# A minibinder at the helix and strand edge of a Fur family regulator

The target, a Fur family transcriptional regulator from Flammeovirgaceae: MSAQKAIKLLKEKKKRVTEPRVALLNFLMSRPKAYPLNDIVDALCVPVDRVTIYRALHTFEEIDLVVRMVDFKGVCHYMFKHDIHLDGGAHPHLRCRGCGTIICLPDLPNEYLEKLERFKIEDIYFLMEGLCPNCLPSC

The starting binder, of 68 residues: SEYRRFMKELFEGMVEAQRALPPGSPIKRVMFEITLKDGSTVRFESPARLSEEMIDRIAEWLERKAAQ

A model of the two together, with the target as the first chain:
Amino acid sequence: MSAQKAIKLLKEKKKRVTEPRVALLNFLMSRPKAYPLNDIVDALCVPVDRVTIYRALHTFEEIDLVVRMVDFKGVCHYMFKHDIHLDGGAHPHLRCRGCGTIICLPDLPNEYLEKLERFKIEDIYFLMEGLCPNCLPSC
Amino acid sequence: SEYRRFMKELFEGMVEAQRALPPGSPIKRVMFEITLKDGSTVRFESPARLSEEMIDRIAEWLERKAAQ
């Protein structure tokens, strides 16, 4: 995922294009998984402090570029909001207790999405804890 | 009730989704977080299988919020 897409998204959302915002957005867009704040801070190539990254994540959450997920220990993870949440739909997630990766499972049938609106539900977050294929015991 | 039926159908959908995992991937626990359009949020955590009791409690919460 190139920085060009990150710059385009920031301009579309009418946000100032800054090096920290581009770096953060590009990092999240290039991987289909969720990261805790400290891992994001450690992984970015630019010299940006933790407070700046936290504020950028908060901004991105407010404008629907990033989804915040909470694991079973209460730790927040952040993921680029791919197409699957545009309508406030729901799909299950798996947190791997081996590597800490949060992955998306297949979407629920569309008929459930219609019922979410009828019951005044904005969002449903369903998280399961288990092992991903890479962390399963080989035996 | 309508809320209980909705929750049961949602739970069954979540169970189907976990079948996308490789066999032998044990699910240790589940968390379910619902956010309503008024901003109200509730979080439930249970062992690997949602029980009928948990479904009832979530449905009751939804019904109470709808009455407000």
């Amino acid at each position: 995922m190139s920085a060009q897409k990150a710059i385009k998204l920031l301009k579309e959302k009418k946000k100032r294009v800054t090096e920290p915002r581009v770096a953060l957005l590009n990092f999240l867009m290039s991987r289909p998984k969720a990261y805790p704040l400290n891992d994001i801070v450690d992984a970015l190539c630019v010299p940006v402090d933790r407070v700046t990254i936290y504020r950028a994540l908060h901004t991105f959450e407010e404008i629907d570029l990033v989804v915040r997920m909470v694991d079973f220990k209460g730790v927040c993870h952040y993921m680029f909001k791919h197409d699957i949440h545009l309508d406030g739909g729901a799909h299950p997630h798996l947190r791997c207790r081996g590597c800490g990766t949060i992955i998306c499972l297949p979407d629920l049938p569309n008929e459930y999405l219609e019922k979410l609106e009828r019951f005044k539900i904005e969002d449903i977050y369903f998280l399961m804890e288990g092992l991903c294929p890479n962390c399963l015991p080989s035996c | 009730s309508e809320y209980r039926r909705f929750m049961k159908e949602l739970f069954e959908g979540m169970v189907e989704a976990q079948r996308a995992l490789p066999p032998g991937s044990p699910i240790k626990r589940v968390m379910f977080e619902i956010t309503l359009k008024d901003g109200s949020t509730v979080r439930f955590e249970s062992p690997a299988r949602l029980s009928e009791e948990m479904i009832d409690r979530i449905a009751e919460w939804l019904e109470r919020k709808a009455a407000q």

The target offers a helix bearing Tyr112, Leu116 and Phe119, a strand running from Glu122 to Glu129, and neighboring loops. The binder lays its first helix across this surface and pairs its first strand with the target's through backbone hydrogen bonds. All structures and effects on binding described here are computed, not measured.

## The helix and the paired strand

The first mutant combines Tyr3→Phe, Ser25→Lys and Arg29→Asn in the binder. Predicted binding is greatly diminished. In the starting design, Tyr3 rests on the target's Phe119, Ser25 hydrogen-bonds to the backbone of its Leu131, and Arg29 forms a salt bridge with its Glu129. Asparagine cannot supply that charge, but the mutant has no reliable placement, so the cause remains open.

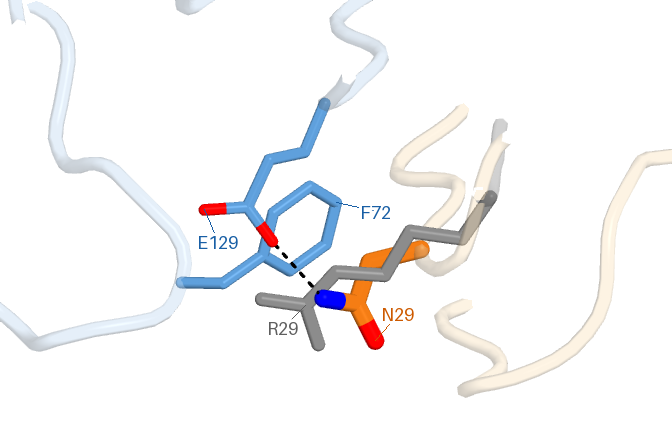
Arg29→Asn beside the target's Phe72 and Glu129, with the old side chain gray, the new one orange and target residues blue. Only one of the repeated predictions is pictured each time, with dashes for its possible hydrogen bonds; the text goes by what most predictions agree on, which may be fewer bonds.

Once Glu2→Ser, Phe6→Ala and Glu9→Arg are introduced, the binder is predicted to be neither tighter nor weaker. Ser2 gives up a salt bridge to the target's Arg118, and Ala6 keeps only Phe119 of the phenylalanine's partners. Arg9 trades a salt bridge with the target's Lys115 for one with Glu111, while the binder's Leu10 reaches Leu116. Gains may offset losses, and the starting sequence remains the working design.

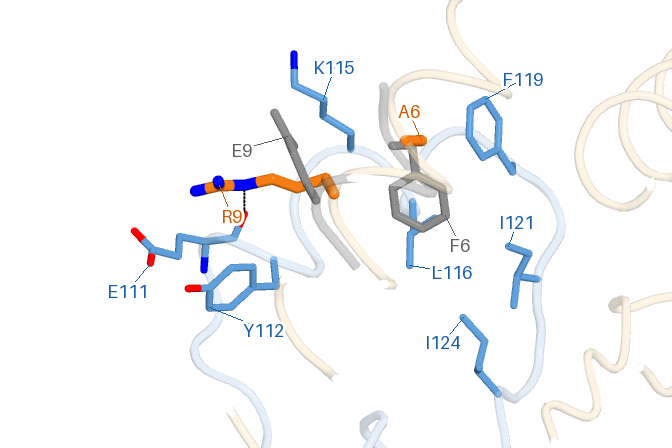
Phe6→Ala and Glu9→Arg near the target's Glu111, Tyr112, Lys115 and Phe119.

Leu36→Glu with Leu62→Phe is a predicted regression from the working design. The binder's Leu36 ordinarily lies against the target's Ile121, which Leu62, in the second helix, only grazes. A carboxylate is probably ill suited to this nonpolar spot, although no dependable complex emerges to confirm it.

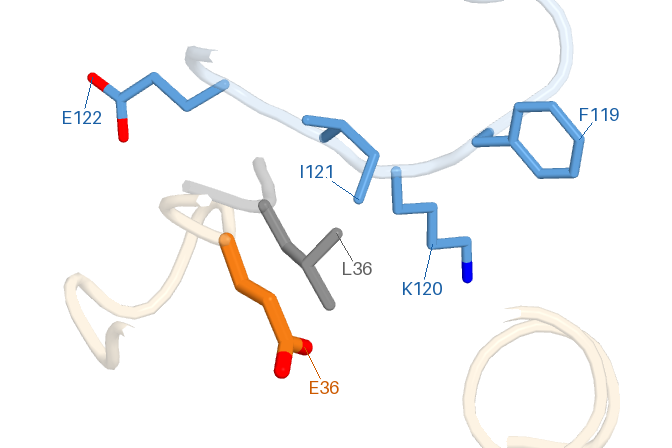
Leu36→Glu beside the target's Phe119, Lys120, Ile121 and Glu122.

With Leu10→Val and Pro22→Val, predicted binding goes up. Val10, in the first helix, keeps leucine's contact with the target's Ile124 and adds Tyr112. Val22, in the following loop, retains the target's Pro133 and Leu136 and adds Cys132. Compact nonpolar side chains may seat both segments better, though some neighboring contacts are lost. Both changes enter the working design.

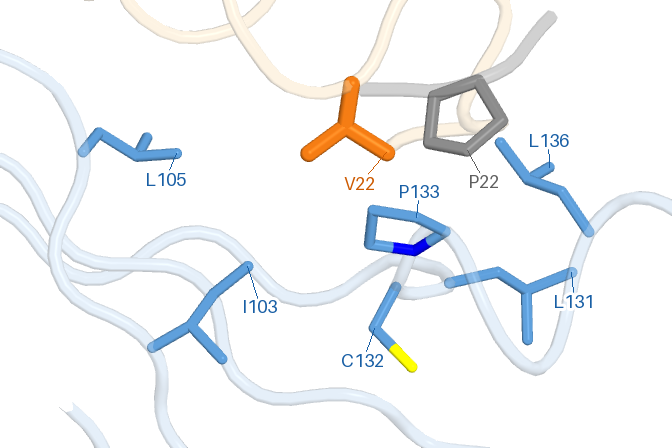
Pro22→Val near the target's Cys132, Pro133 and Leu136, with the old binder laid onto the new pose.

Modeling suggests that, upon Gly13→Ala, Phe32→Asp and Ile34→Phe, the binder loses much of its affinity. No trustworthy pose is found. Beforehand, the binder's strand residues Phe32 and Ile34 cover the target's Ile121, Ile124 and Phe126, while Gly13 skims its Leu108 and Tyr112. Aspartate would put charge into a hydrophobic seam, and the other changes could crowd it.

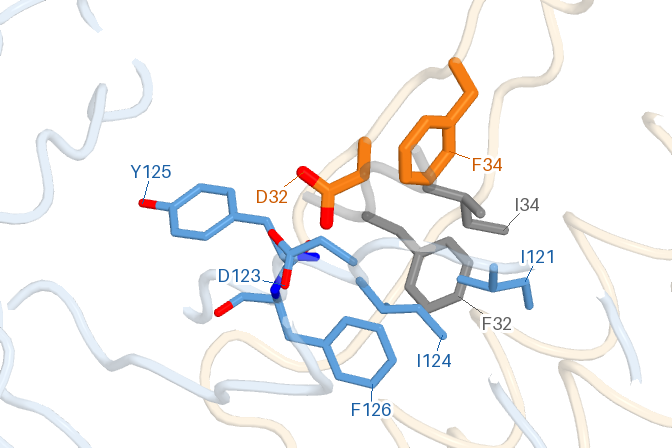
Ile34→Phe and Phe32→Asp near the target's Ile121, Ile124 and Phe126, with the mutant laid onto the earlier design's pose.

According to the prediction, Phe6→Ile, Met7→Ala and Gln18→Gly make the binder better at holding the target. Ile6 keeps the target's Phe119 but leaves Lys115, Leu116 and Ile121, and Gly18 all but releases Met128. Position 7 has no lasting contact before or after. Meanwhile, the binder's Val10 gains the target's Lys115 and Leu116, and its Phe11 also reaches Leu116, suggesting that less bulk lets the helix settle differently. All three changes are kept.

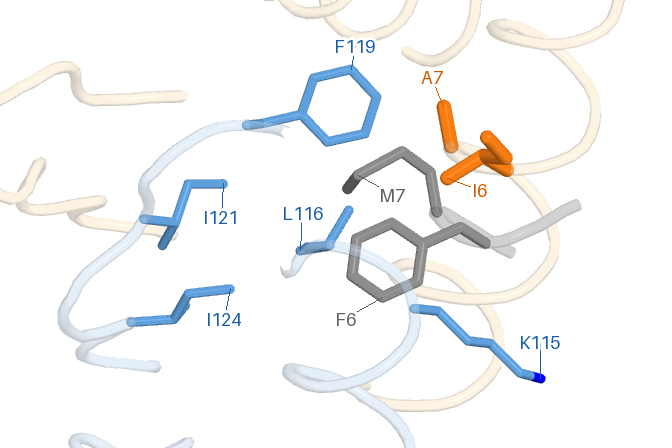
Phe6→Ile and Met7→Ala facing the target's Lys115, Leu116, Phe119 and Ile121.

The next mutant carries Glu12→Arg, Ser25→Asn and Glu33→Arg. Predicted binding is enhanced. Arg33 preserves the backbone hydrogen bond to the target's Tyr125 and now also lies against that residue, as a long arginine can along an aromatic ring. Asn25 keeps serine's bond to the target's Leu131, and position 12 remains without a firm partner. The binder's Ala7 and Met14 gain the target's Phe119 and Leu116, respectively, while the salt bridges from its Glu2 and Glu9 lapse. The three changes join the working design together, their separate shares unknown.

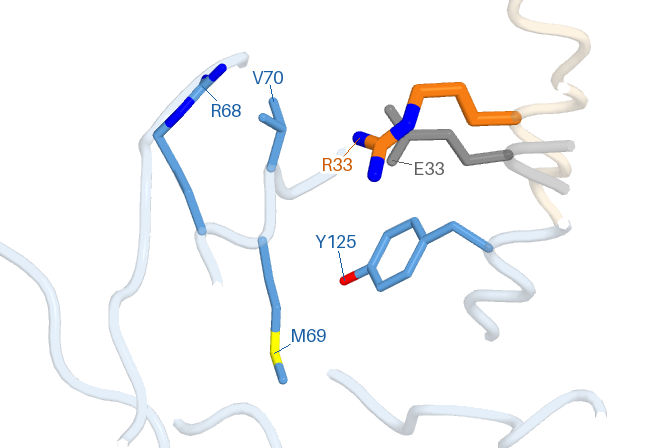
Glu33→Arg near the target's Arg68, Val70 and Tyr125.

## The hydrophobic face

Once Val10→Ile and Val22→Trp are introduced, the binder is predicted to be far weaker. Ile10 adds the target's Phe119 to Lys115 and Leu116. Trp22 adds Leu94 and Pro133 to Leu105, valine's partner in the working design. These richer contacts do not explain the loss; the extra bulk may strain the fit.

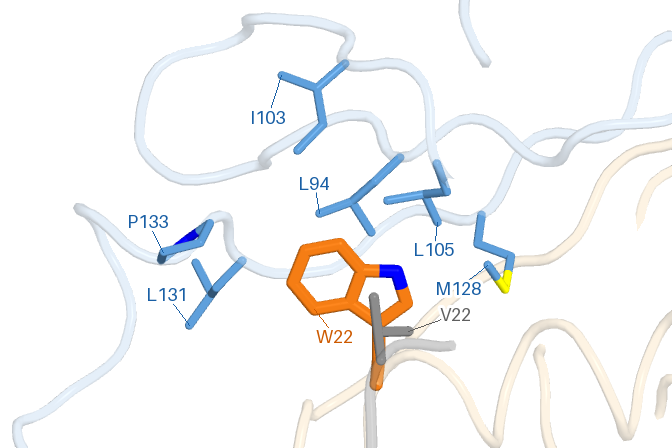
Val22→Trp among the target's Leu94, Leu105 and Pro133.

Tyr3→Phe, Met14→Leu and Arg19→Asn together are a large predicted regression. Without the hydroxyl, Phe3 still meets the target's Phe119 but loses the hydrogen bond that Tyr3 now makes to the backbone of Arg118. Leu14 retains the target's Leu108 and Tyr112 but misses Leu116 and Ile124, plausibly for want of methionine's flexible reach. Position 19 stays marginal.

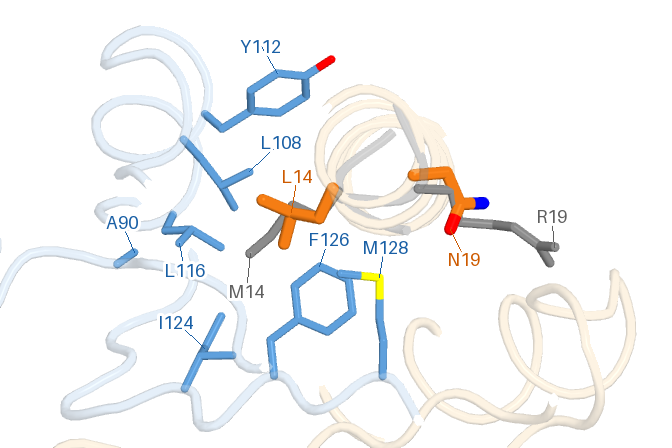
Met14→Leu and Arg19→Asn near the target's Leu108, Tyr112, Leu116, Ile124 and Met128.

With Ile6→Glu, Phe11→Val and Leu62→Met, predicted binding falls steeply. Glu6 forms a salt bridge with the target's Arg118 but abandons Phe119. Val11 loses phenylalanine's hold on the target's Leu116, Ile121 and Ile124, and Met62 keeps Phe119 while losing Ile121. A new ion pair apparently cannot repay so much lost hydrophobic contact.

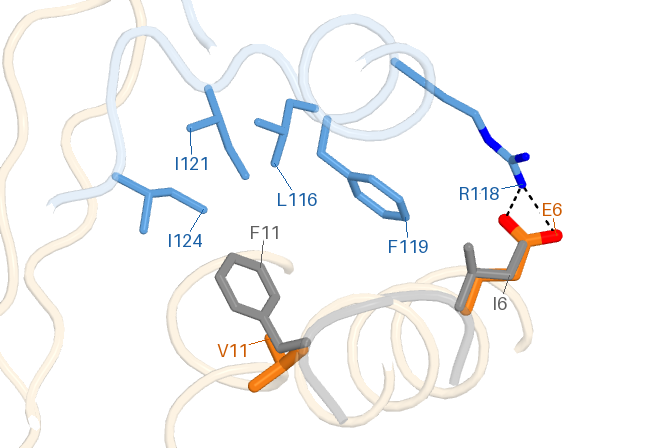
Ile6→Glu and Phe11→Val facing the target's Leu116, Arg118, Phe119, Ile121 and Ile124.

Modeling indicates that Phe11→Tyr with Phe32→Leu costs the binder much of its affinity. Tyr11 keeps none of phenylalanine's steady contacts, perhaps because its hydroxyl is hard to accommodate among aliphatic groups. The smaller Leu32 holds the target's Phe126 but loses Ile124, and the binder's Met14 slips off Leu116.

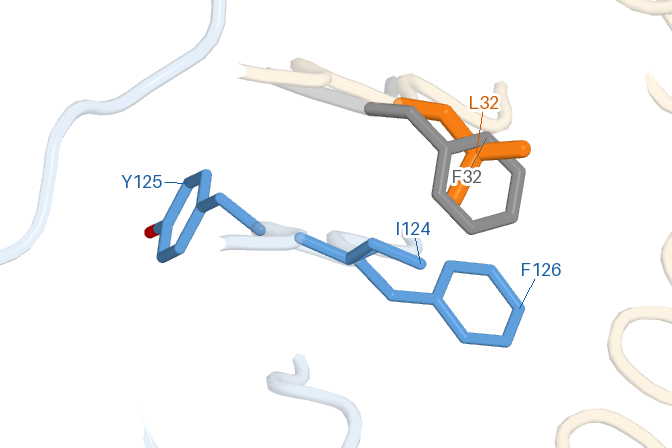
Phe32→Leu beside the target's Ile124, Tyr125 and Phe126.

According to the prediction, Met14→Trp, Gly18→Phe and Phe32→Arg make the binder much worse at holding the target. The complex cannot be modelled with confidence. All three positions ordinarily face nonpolar target residues, including Leu108, Ile124 and Phe126, so two added aromatic side chains and a charge probably disturb one shared surface.

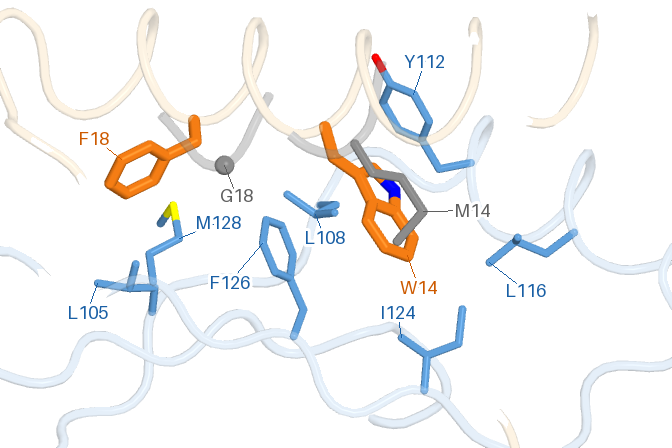
Met14→Trp and Gly18→Phe near the target's Leu108, Leu116, Phe126 and Met128, with the mutant laid onto the earlier design's pose.

Here Ala7→Leu is paired with Phe32→Leu. Predicted binding is diminished. Leu7 touches the target's Phe119, as alanine does, while the binder's Ile6 loses Arg118 and Phe119. Again Leu32 loses the target's Ile124 and the binder's Met14 loses Leu116. The repetition suggests that the ring at 32 supports this cluster, though it is never changed alone.

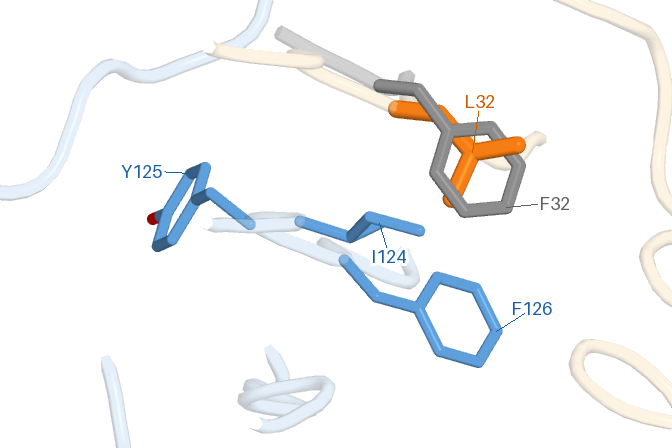
Phe32→Leu against the target's Ile124, Tyr125 and Phe126.

## The strands, the loop and the flanking helices

Once Arg29→Tyr and Glu45→Trp are introduced, predicted affinity is essentially unchanged. Tyr29 keeps the backbone hydrogen bond and packing with the target's Glu129 but leaves Phe72, which Trp45, on the second strand, touches more lightly than glutamate does. Contact with Phe72 thus seems negotiable. The working design stands.

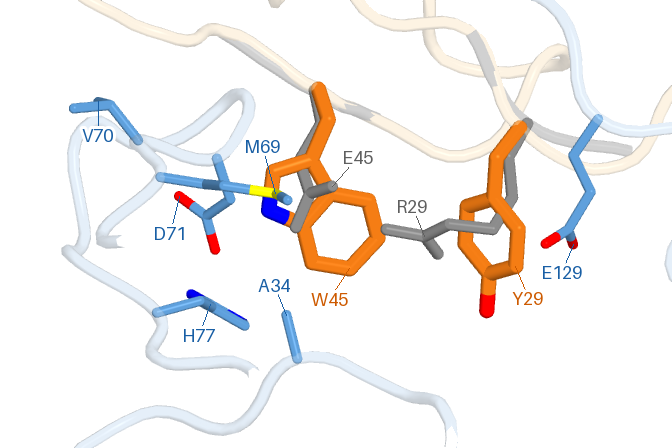
Arg29→Tyr and Glu45→Trp near the target's Val70, Asp71 and Glu129, with the old binder laid onto the new pose.

Ile6→Leu, Leu21→Ala and Arg43→Met amount to a predicted step back. Leu6 only brushes the target's Arg118 and Phe119, where isoleucine sits firmly. Ala21 loses leucine's contacts with the target's Pro92 and Pro106, and Met43 gives up a faint approach to Asp71 and Phe72. The first helix appears to loosen at both ends.

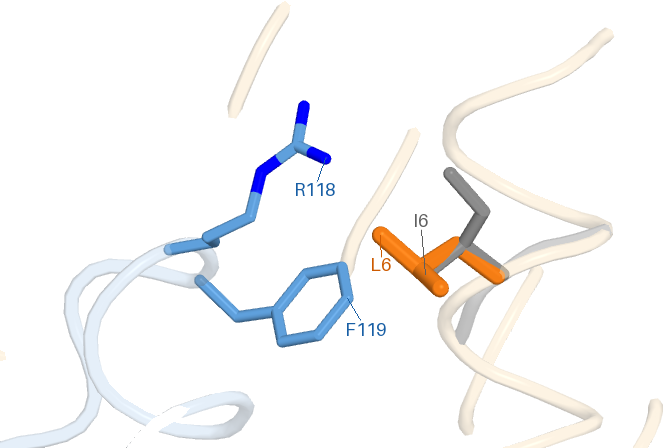
Ile6→Leu beside the target's Arg118 and Phe119.

With Ala7→Trp, Ile27→Lys and Arg29→Ser, predicted binding drops sharply. Trp7 extends from the target's Phe119 to Leu116 and Ile121, but the binder's Phe11 loses Leu116 and Ile124, as though displaced. Lys27 forfeits isoleucine's contact with the target's Met128. Ser29 loses the backbone bond to Glu129 that both arginine and tyrosine maintain, so the strand pairing may be fraying.

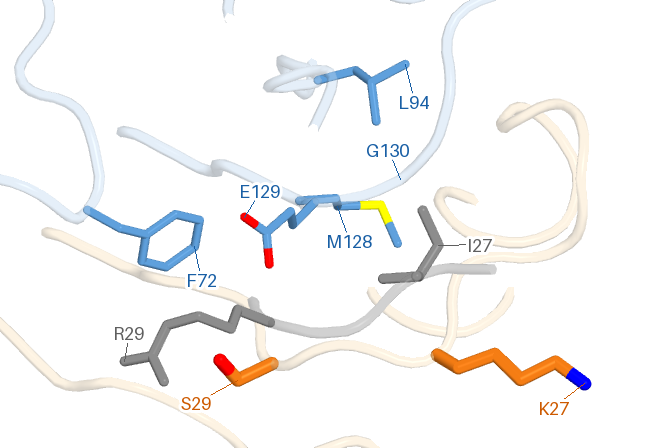
Arg29→Ser and Ile27→Lys near the target's Phe72, Met128 and Glu129.

Modeling suggests that, upon Val22→Ala, Lys28→Ser and Leu62→Lys, the binder loses considerable affinity. Ser28 removes a like charge beside the target's Arg97 and hydrogen-bonds to both Arg97 and Glu129, which looks locally favorable. However, Ala22 loses the target's Leu105, Lys62 loses Phe119 and Ile121, and the binder's Ala7 and Phe11 also shed contacts. The nonpolar losses probably dominate.

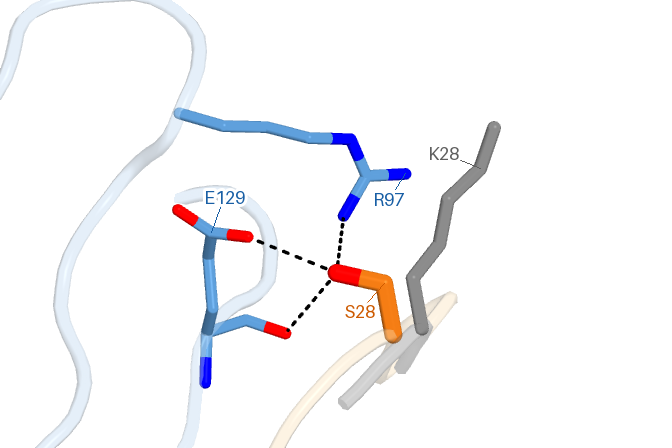
Lys28→Ser beside the target's Arg97 and Glu129.

## The interface as a whole

The best design carries Phe6→Ile, Met7→Ala, Leu10→Val, Glu12→Arg, Gln18→Gly, Pro22→Val, Ser25→Asn and Glu33→Arg. It is predicted to bind far better than the starting design, with a confidently modelled interface.

Its sequence: SEYRRIAKEVFRGMVEAGRALVPGNPIKRVMFRITLKDGSTVRFESPARLSEEMIDRIAEWLERKAAQ

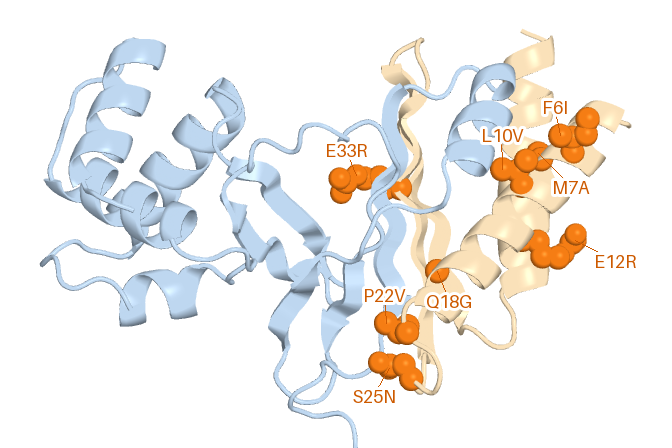
The final complex, with the target pale blue, the binder pale orange and the side chains that differ from the start as orange spheres.

The predictions favor a binder that pairs its backbone with the target's strand, from Glu122 to Glu129, and covers the adjoining hydrophobic surface. The binder's Phe11, flexible Met14 and Phe32 converge on the target's Ile124, with Ile34, Leu36 and Leu62 around Ile121. Tyr3 and Ile6 hold the target's Arg118 and Phe119, the tyrosine adding a hydrogen bond. At the other end, the binder's nonpolar Leu21, Val22 and Ile27 meet the target's Pro92, Leu105 and Met128.

Small side chains are favored at binder positions 7, 10, 13 and 18, and a medium one at 22. Position 29 accepts arginine or tyrosine, and position 45 appears tolerant. The models argue against placing charge on the hydrophobic seam, shrinking its anchors, enlarging the small residues between them, or trading nonpolar packing for salt bridges. Because every mutant combines changes, these preferences are inferences for any single position.